Designing a minibinder against a STAS domain-containing protein

The target is a STAS domain-containing protein, with this sequence: MKIPILRLGNILLASIQVDLTDQDALEFQSDMLRMVTETDASGVVIDITALDVVDSFLAQTFNDIATMVQLLGAEVVLCGMQPAVAVTLVEMGRQLVGVETALNLDRGMEKINLRLKARQGSAPKEDRDDG

The starting minibinder had this sequence: SEEEAARKLLLFLLIAVENNGEIGEEKPEEEEEIFNLSKRFSPKVSKKTIQRLIDETKEKLEKSEDPEERHDLKTVIRILKRAKEEAN

The two are predicted to dock like this:
Amino acid sequence: MKIPILRLGNILLASIQVDLTDQDALEFQSDMLRMVTETDASGVVIDITALDVVDSFLAQTFNDIATMVQLLGAEVVLCGMQPAVAVTLVEMGRQLVGVETALNLDRGMEKINLRLKARQGSAPKEDRDDG
Amino acid sequence: SEEEAARKLLLFLLIAVENNGEIGEEKPEEEEEIFNLSKRFSPKVSKKTIQRLIDETKEKLEKSEDPEERHDLKTVIRILKRAKEEAN
Repeated sequence: MKIPILRLGNILLASIQVDLTDQDALEFQSDMLRMVTETDASGVVIDITALDVVDSFLAQTFNDIATMVQLLGAEVVLCGMQPAVAVTLVEMGRQLVGVETALNLDRGMEKINLRLKARQGSAPKEDRDDG
Repeated sequence: SEEEAARKLLLFLLIAVENNGEIGEEKPEEEEEIFNLSKRFSPKVSKKTIQRLIDETKEKLEKSEDPEERHDLKTVIRILKRAKEEAN
């Protein structure tokens, strides 16, 4: 099964509605990385509200996606993570360092937009060509 | 190692508390669940190291202007203090 990845401006959005087979998870990873590269996306939001449990393969896949997306220079937010899923992901994955989380999709979109806006407002650009 | 367990404890609490609700909602049963789940990591962490995690979280709280983040960070601190009381 293929997980659709929606483009909302410079943000990519995906919602995981069902448990993924190992093959589906690897396809999602490949699709996400391709989309980030092709669209030069600034942010990625992944909604996992529908996941009650995560096995070790899916946990590793989420860690790998997050790491690769961040290496490509995009911000990542995981939203809708239930506490029992959070324990599994943290226990298994040190690669979640720097990944933001949010209560739900609405809060996740809000968080990613705030982070992107903060980059525009506080990032040092070449300050002036007045000199 | 102890440092690894400390980082996992803090990371878990930050994630789990954020996903537990909004300002103005008290969910003591969910906070208790989060505290119980944190015991996957906290017995491996000394009182001194837990205190350092508390201090780091307070520093993040000082910098925060988001009321929901501030509420969440206060909850994390409360849980860490409880874990410190149970530590050796």

All structures here were modelled, so every effect on binding is a prediction rather than a measurement.

The first design, Glu18→Ile/Phe41→Leu, came out behind the starting binder in the prediction. On the binder's first helix, Glu18 had hydrogen-bonded to the target's Thr101 and formed a salt bridge with its Lys111, neither of which isoleucine can do. Phe41, on the second helix, had rested against target Val90 and Glu91. The variant could not be placed reliably, leaving each replacement's share of the loss unknown.

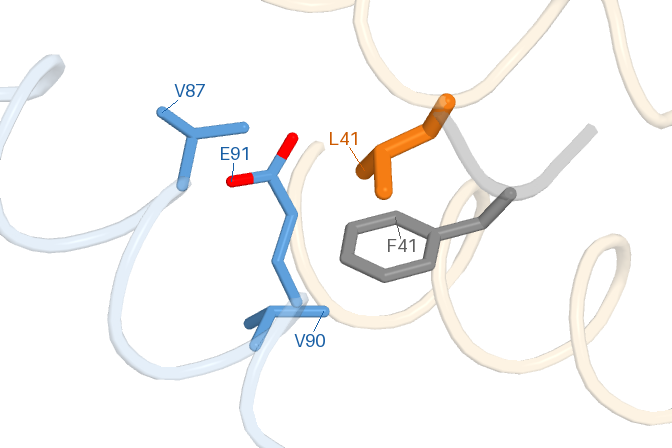
Phe41→Leu near target Val87, Val90 and Glu91, with the old side chain gray, the new one orange and target residues blue. Only one of the repeated predictions is pictured each time, with dashes for its possible hydrogen bonds; some don't hold up in repeat predictions, and the text doesn't count them.

Leu11→Gln/Glu68→Tyr outperformed the starting binder in silico and became the current lead. Gln11, on the first helix, lay against target Val90 as leucine had. On the fourth helix, Tyr68 gave up the glutamate's salt bridge with target Arg107 and made no lasting contact in this model. These contacts do not explain the gain.

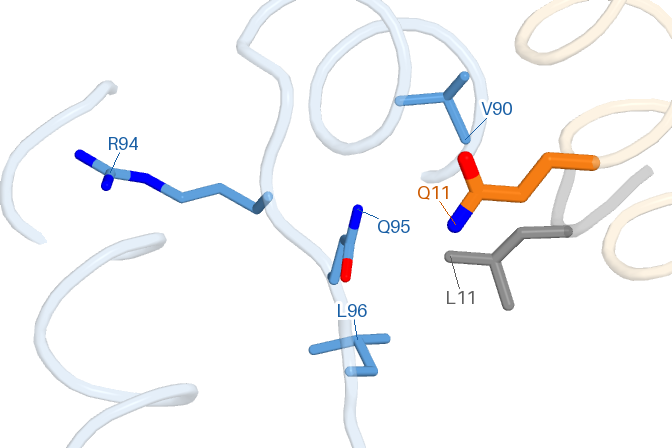
Leu11→Gln beside target Val90, Arg94, Gln95 and Leu96.

With Phe12→Asp/Glu18→Arg, the prediction came out far behind the current lead. Phe12, on the first helix, had covered the target's Ala86, Val87 and Val90, a nonpolar patch ill suited to aspartate. Arginine at 18 would bring a positive charge toward target Lys111. Either could have been costly, but no dependable binding geometry emerged to check.

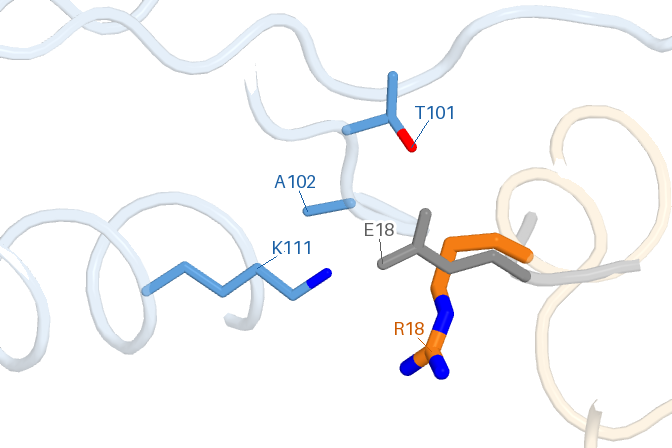
Glu18→Arg laid onto the earlier design's pose, with target Thr101, Ala102 and Lys111.

Lys8→Trp/Gln11→Phe underperformed by a wide margin in silico. Both first-helix residues had leaned on target Val90, and Lys8 had also hydrogen-bonded to the backbone of target Glu91. Two bulky rings may have crowded this spot, though the model's placement of the binder was too uncertain to say.

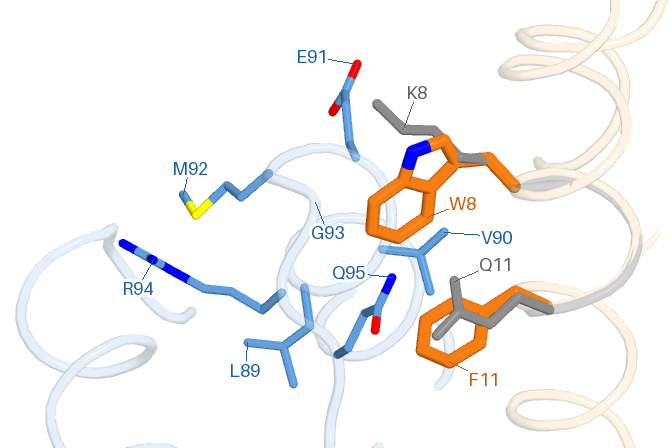
Lys8→Trp/Gln11→Phe laid onto the earlier design's pose, near target Val90, Glu91 and Arg94.

The Phe12→Val/Phe41→Leu design came out well behind in the prediction. The two binder rings had met the target's Val87 and Val90 from neighbouring helices. The replacements stayed hydrophobic but were smaller, and the complex no longer settled into a trustworthy arrangement. That suggests the patch needs covering by enough bulk, with nonpolar character alone being insufficient.

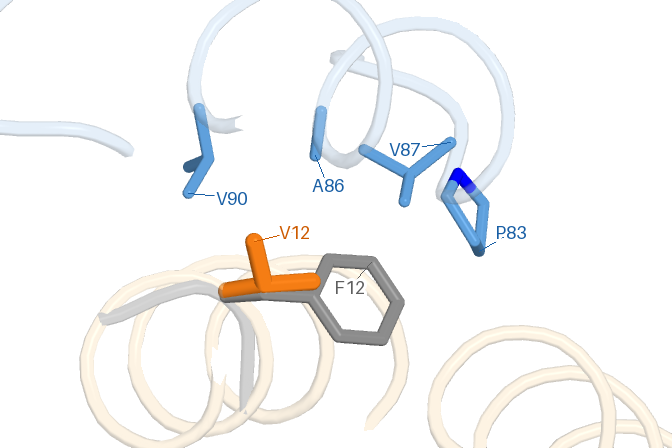
Phe12→Val laid onto the earlier design's pose, over target Pro83, Ala86, Val87 and Val90.

Leu10→Lys/Gln11→Leu ran level with the current lead in silico and was not kept. Position 10 of the first helix had no stable contact with the target as either residue, while the restored Leu11 touched target Val90 as glutamine had. Position 11 seemed to accept both, hinting that the earlier gain owed more to Tyr68, although neither replacement was tested alone.

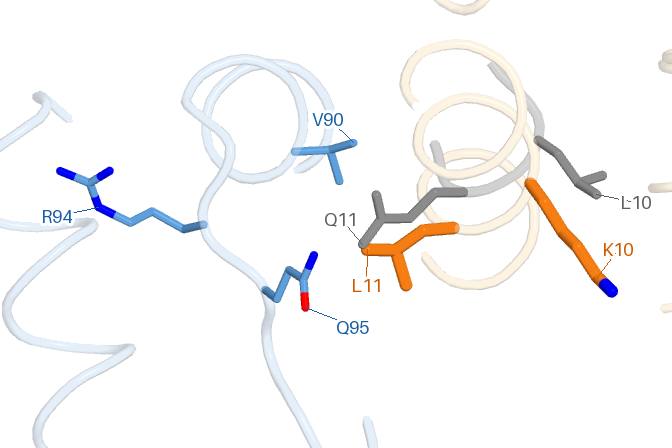
Leu10→Lys/Gln11→Leu, with target Val90, Arg94 and Gln95.

The prediction put Lys8→Arg/Gln11→Asp behind the current lead. Arg8 kept the positive charge and the contact with target Val90 but lost the hydrogen bond to the Glu91 backbone, and the short Asp11 only grazed target Val90 and Gln95. Binder Leu37 also took over from Phe41 against target Val87. The missing bond and the thinner packing could both have contributed.

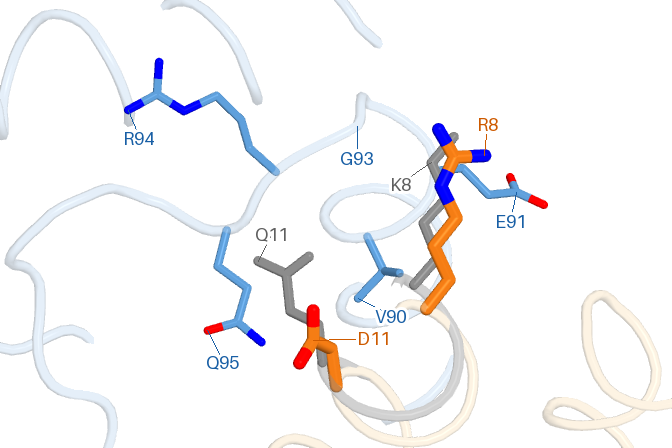
Lys8→Arg/Gln11→Asp beside target Val90, Glu91, Arg94 and Gln95.

Lys8→Pro, on its own, underperformed in silico. Proline could not donate the hydrogen bond to the target's Glu91 backbone and scarcely reached Val90. New contacts from binder Gln11 to target Gln95 and from binder Leu37 to target Val87 did not compensate. Lysine's reach and amino group probably matter here, though proline may also have strained the helix.

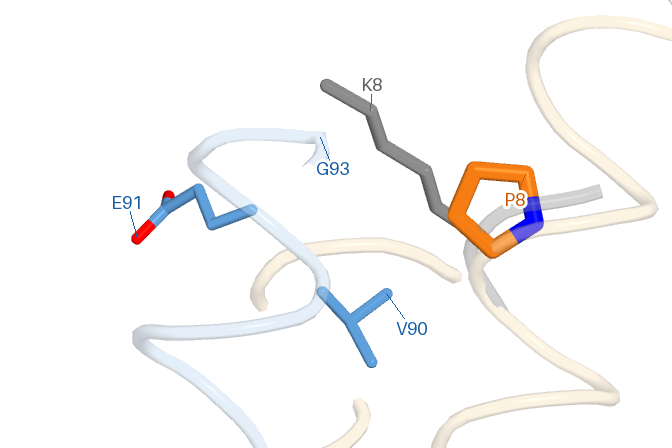
Lys8→Pro near target Val90, Glu91 and Gly93.

Glu30→Met came out ahead in the prediction and became the current lead. The glutamate, on the second helix, had made no persistent contact, whereas methionine settled against target Pro83, whose ring suits a flexible nonpolar partner. Binder Asn19 also gained hydrogen bonds to target Thr101 and the backbone of Gly80 and Met81. The added packing may have seated the binder so that these polar groups lined up.

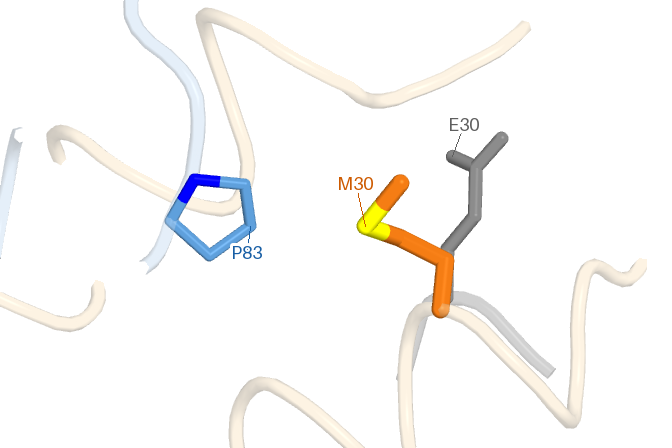
Glu30→Met beside target Pro83.

Gln11→Leu/Glu18→Lys underperformed heavily in silico. Leu11 still met target Val90, but Lys18 lost the bond to target Thr101 and set a like charge beside Lys111, where the salt bridge had been. Binder Asn19 and Asn20 lost hydrogen bonds to the backbone of target Gly80 and Met81, respectively, and binder Arg40 no longer packed against target Glu91. Since Leu11 had been tolerated before, the charge reversal was the likelier cause.

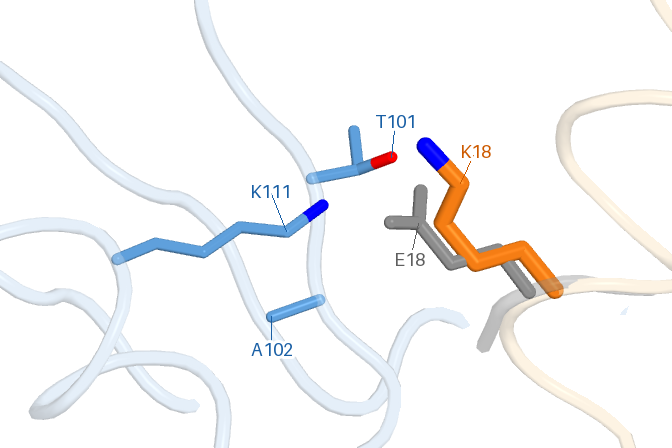
Glu18→Lys with target Thr101, Ala102 and Lys111.

Glu65→Ser made no appreciable difference to the prediction, and the current lead stood. The position lies in a binder loop, where neither side chain engaged the target consistently, so removing the charge apparently cost the interface nothing.

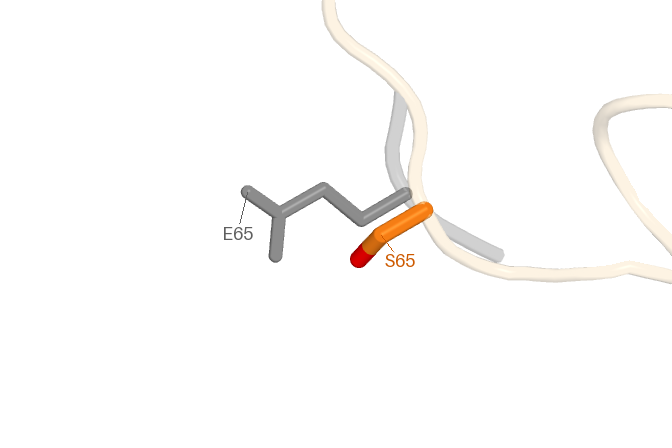
Glu65→Ser, with no target residue close enough to be drawn.

For Ile79→Leu, the in silico result was a near tie, and isoleucine stayed. This exchange of similar hydrophobic side chains lay on the binder's fourth helix, with no regular target contact before or after.

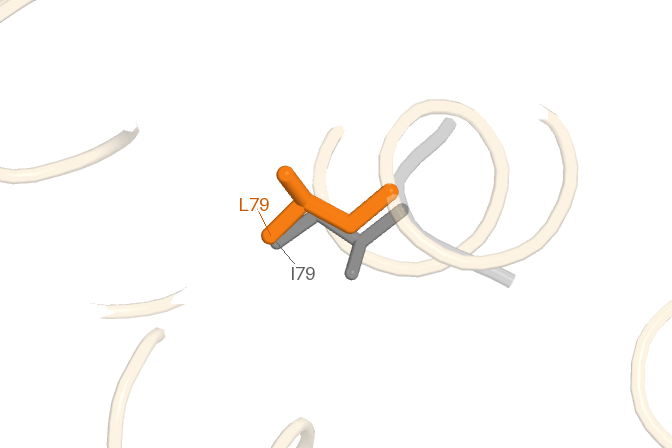
Ile79→Leu, too far from the target for any of its residues to appear.

Glu18→Gln/Asp66→Glu came out behind in the prediction. Gln18 preserved the hydrogen bond to target Thr101 but, being neutral, had no salt bridge with Lys111. In a binder loop, Asp66 had only brushed target Arg107, and Glu66 made no firm contact. The lost salt bridge seems the larger change, suggesting that position 18 needs charge as well as shape.

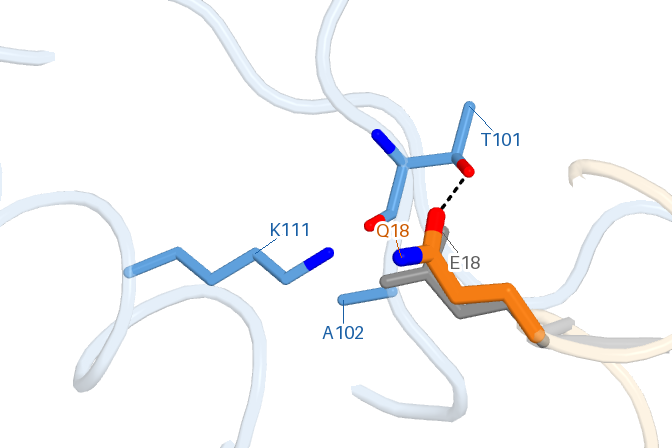
Glu18→Gln near target Thr101, Ala102 and Lys111.

In silico, Phe12→Leu/Ala16→Val severely underperformed the current lead. Leu12 retained the target's Ala86 and Val87 but missed Pro83 and Val90, which the ring had spanned. One helical turn along, Val16 touched target Pro83 as alanine had. Binder Glu18, Asn19 and Asn20 lost hydrogen bonds to target Thr101, Gly80 and Met81, respectively. Less bulk at 12, more at 16, or both may have shifted the helix.

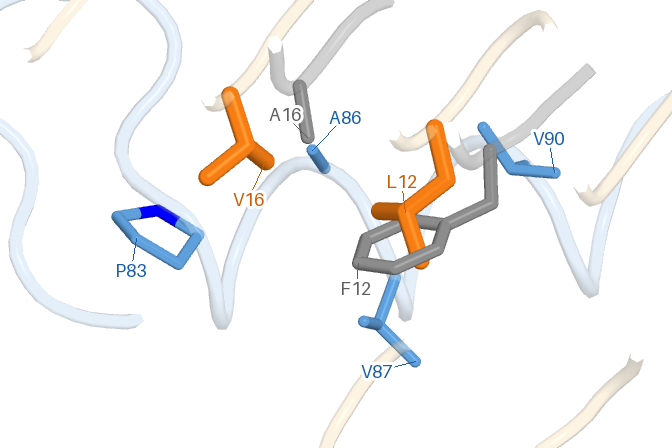
Phe12→Leu/Ala16→Val against target Pro83, Ala86, Val87 and Val90.

The Glu18→Asp/Phe41→Leu pair came out behind in the prediction. Asp18 held the salt bridge with target Lys111 but lost the Thr101 hydrogen bond and the contact with Ala102. Binder Asn19 and Asn20 also lost hydrogen bonds, while binder Leu37 picked up target Ala84. Leu41 touched the same target residues as phenylalanine had, so the shorter acid is the more evident suspect, though it was not isolated.

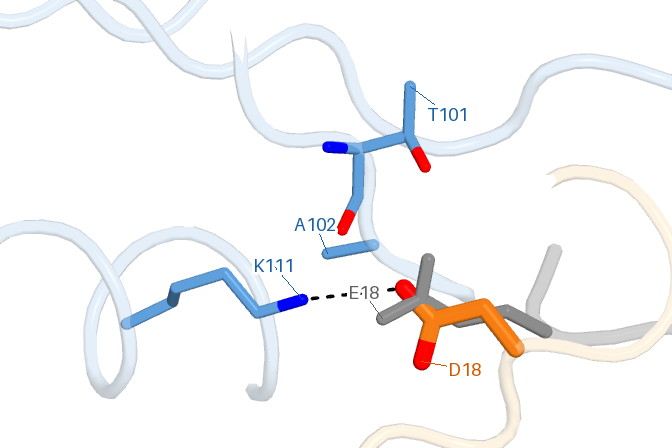
Glu18→Asp with target Thr101, Ala102 and Lys111.

Ala16→Leu/Gly21→Phe came out a long way behind in the prediction. Binder Ala16 had sat against target Pro83, and Gly21, in the loop after the first helix, had lightly touched target Leu103. Both replacements added considerable volume, and the model found no convincing way to seat the binder. Crowding is plausible, particularly where even alanine already met the target.

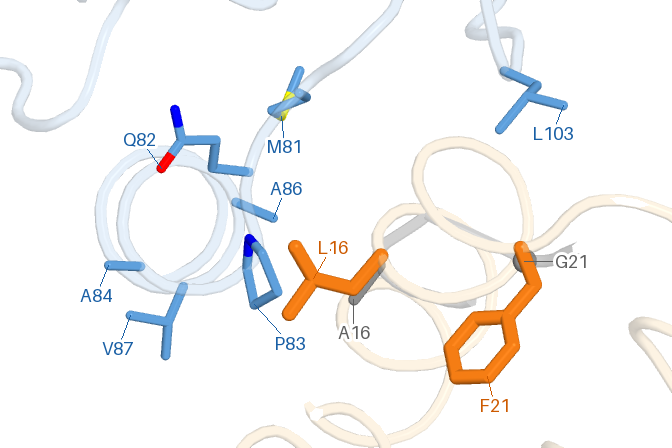
Ala16→Leu/Gly21→Phe laid onto the earlier design's pose, near target Met81, Pro83 and Leu103.

Gly21→Leu/Glu65→Ser outperformed the current lead in silico and took its place. Leu21 made only the same glancing contact with target Leu103 as glycine, and Ser65 remained clear of the interface. Because Glu65→Ser alone had changed little, the gain probably came from Leu21. The contacts do not show why, though replacing glycine may have steadied the loop.

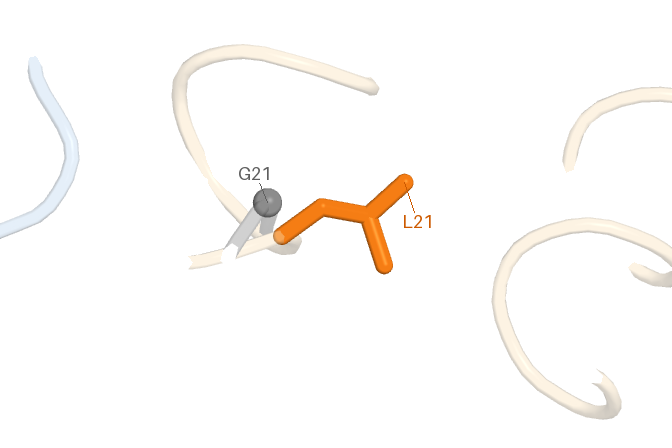
Gly21→Leu, with no target residue near enough to be shown.

Lys27→Asn/Thr49→Val left the prediction essentially unchanged and was set aside. Position 27 lies in a binder loop and 49 on the third helix. Neither held a target contact before or after, which fits the indifference to their charge and polarity.

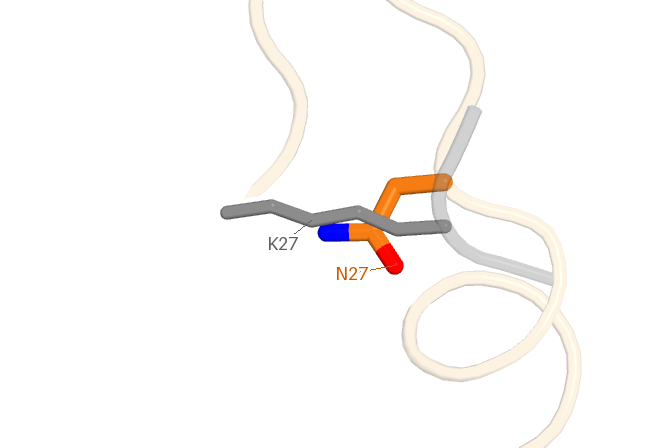
Lys27→Asn, with no target residue within drawing range.

Ile34→Val/Tyr68→Ile performed on a par with the current lead in silico and was not adopted. Val34, on the second helix, still met target Pro83, although binder Met30 lost its contact there. In the current lead, Tyr68 lay against target Arg107 and hydrogen-bonded to it, whereas Ile68 kept only the packing. That hydrogen bond therefore appeared dispensable.

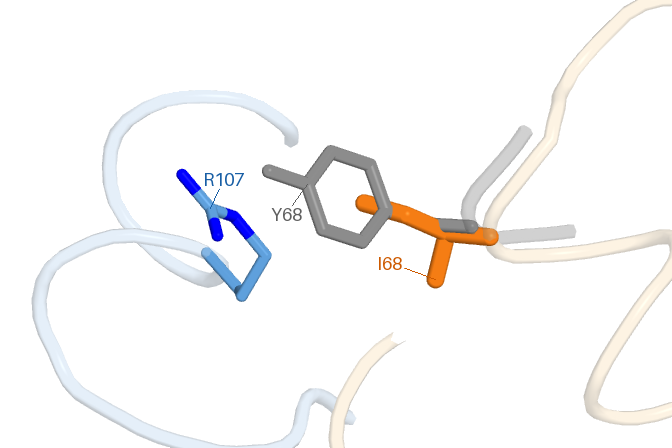
Tyr68→Ile beside target Arg107.

The best design overall carried Leu11→Gln/Gly21→Leu/Glu30→Met/Glu65→Ser/Glu68→Tyr. It came out far ahead of the starting binder in the prediction, with a confidently modelled interface.

Its sequence was: SEEEAARKLLQFLLIAVENNLEIGEEKPEMEEEIFNLSKRFSPKVSKKTIQRLIDETKEKLEKSSDPYERHDLKTVIRILKRAKEEAN

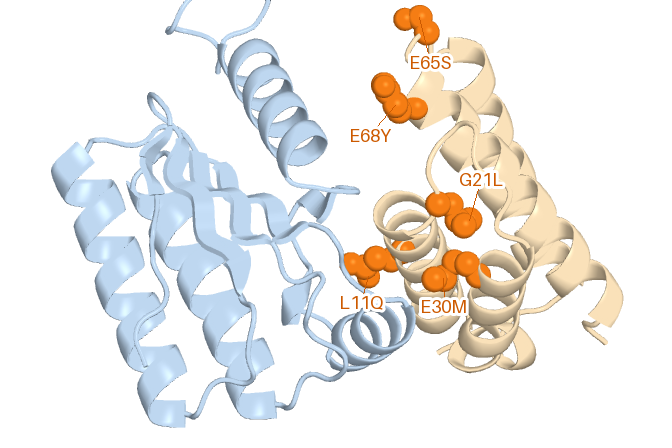
The whole final complex, with the target pale blue, the binder pale orange and side chains that differ from the start as orange spheres.

The predictions favor a binder that covers the target's nonpolar stretch of Pro83, Ala86, Val87 and Val90. Phenylalanine at binder position 12 appeared central, as every design replacing it fell far behind, though always alongside another replacement. Phe41 extended that cover, with weaker evidence that its ring was needed. Around target Pro83, the models favored methionine at 30, supported by Ile34 and Leu37, and a small residue at 16. Near target Val90 and Glu91, they favored lysine at 8 and glutamine or leucine at 11, with Arg40 supplying a salt bridge to Glu91.

At the polar part of the site, the predictions favor glutamate at binder position 18, which has both the charge for target Lys111 and the reach for Thr101. Beside it, Asn19 and Asn20 provided hydrogen bonds to the target's backbone around Gly80 and Met81. Leucine was favored over glycine at 21, and tyrosine or isoleucine served against target Arg107 at 68. The computed results argue against a positive, neutral or shortened side chain at 18, a smaller or charged one at 12, added bulk at 16, proline at 8, and large rings at 8 and 11 together.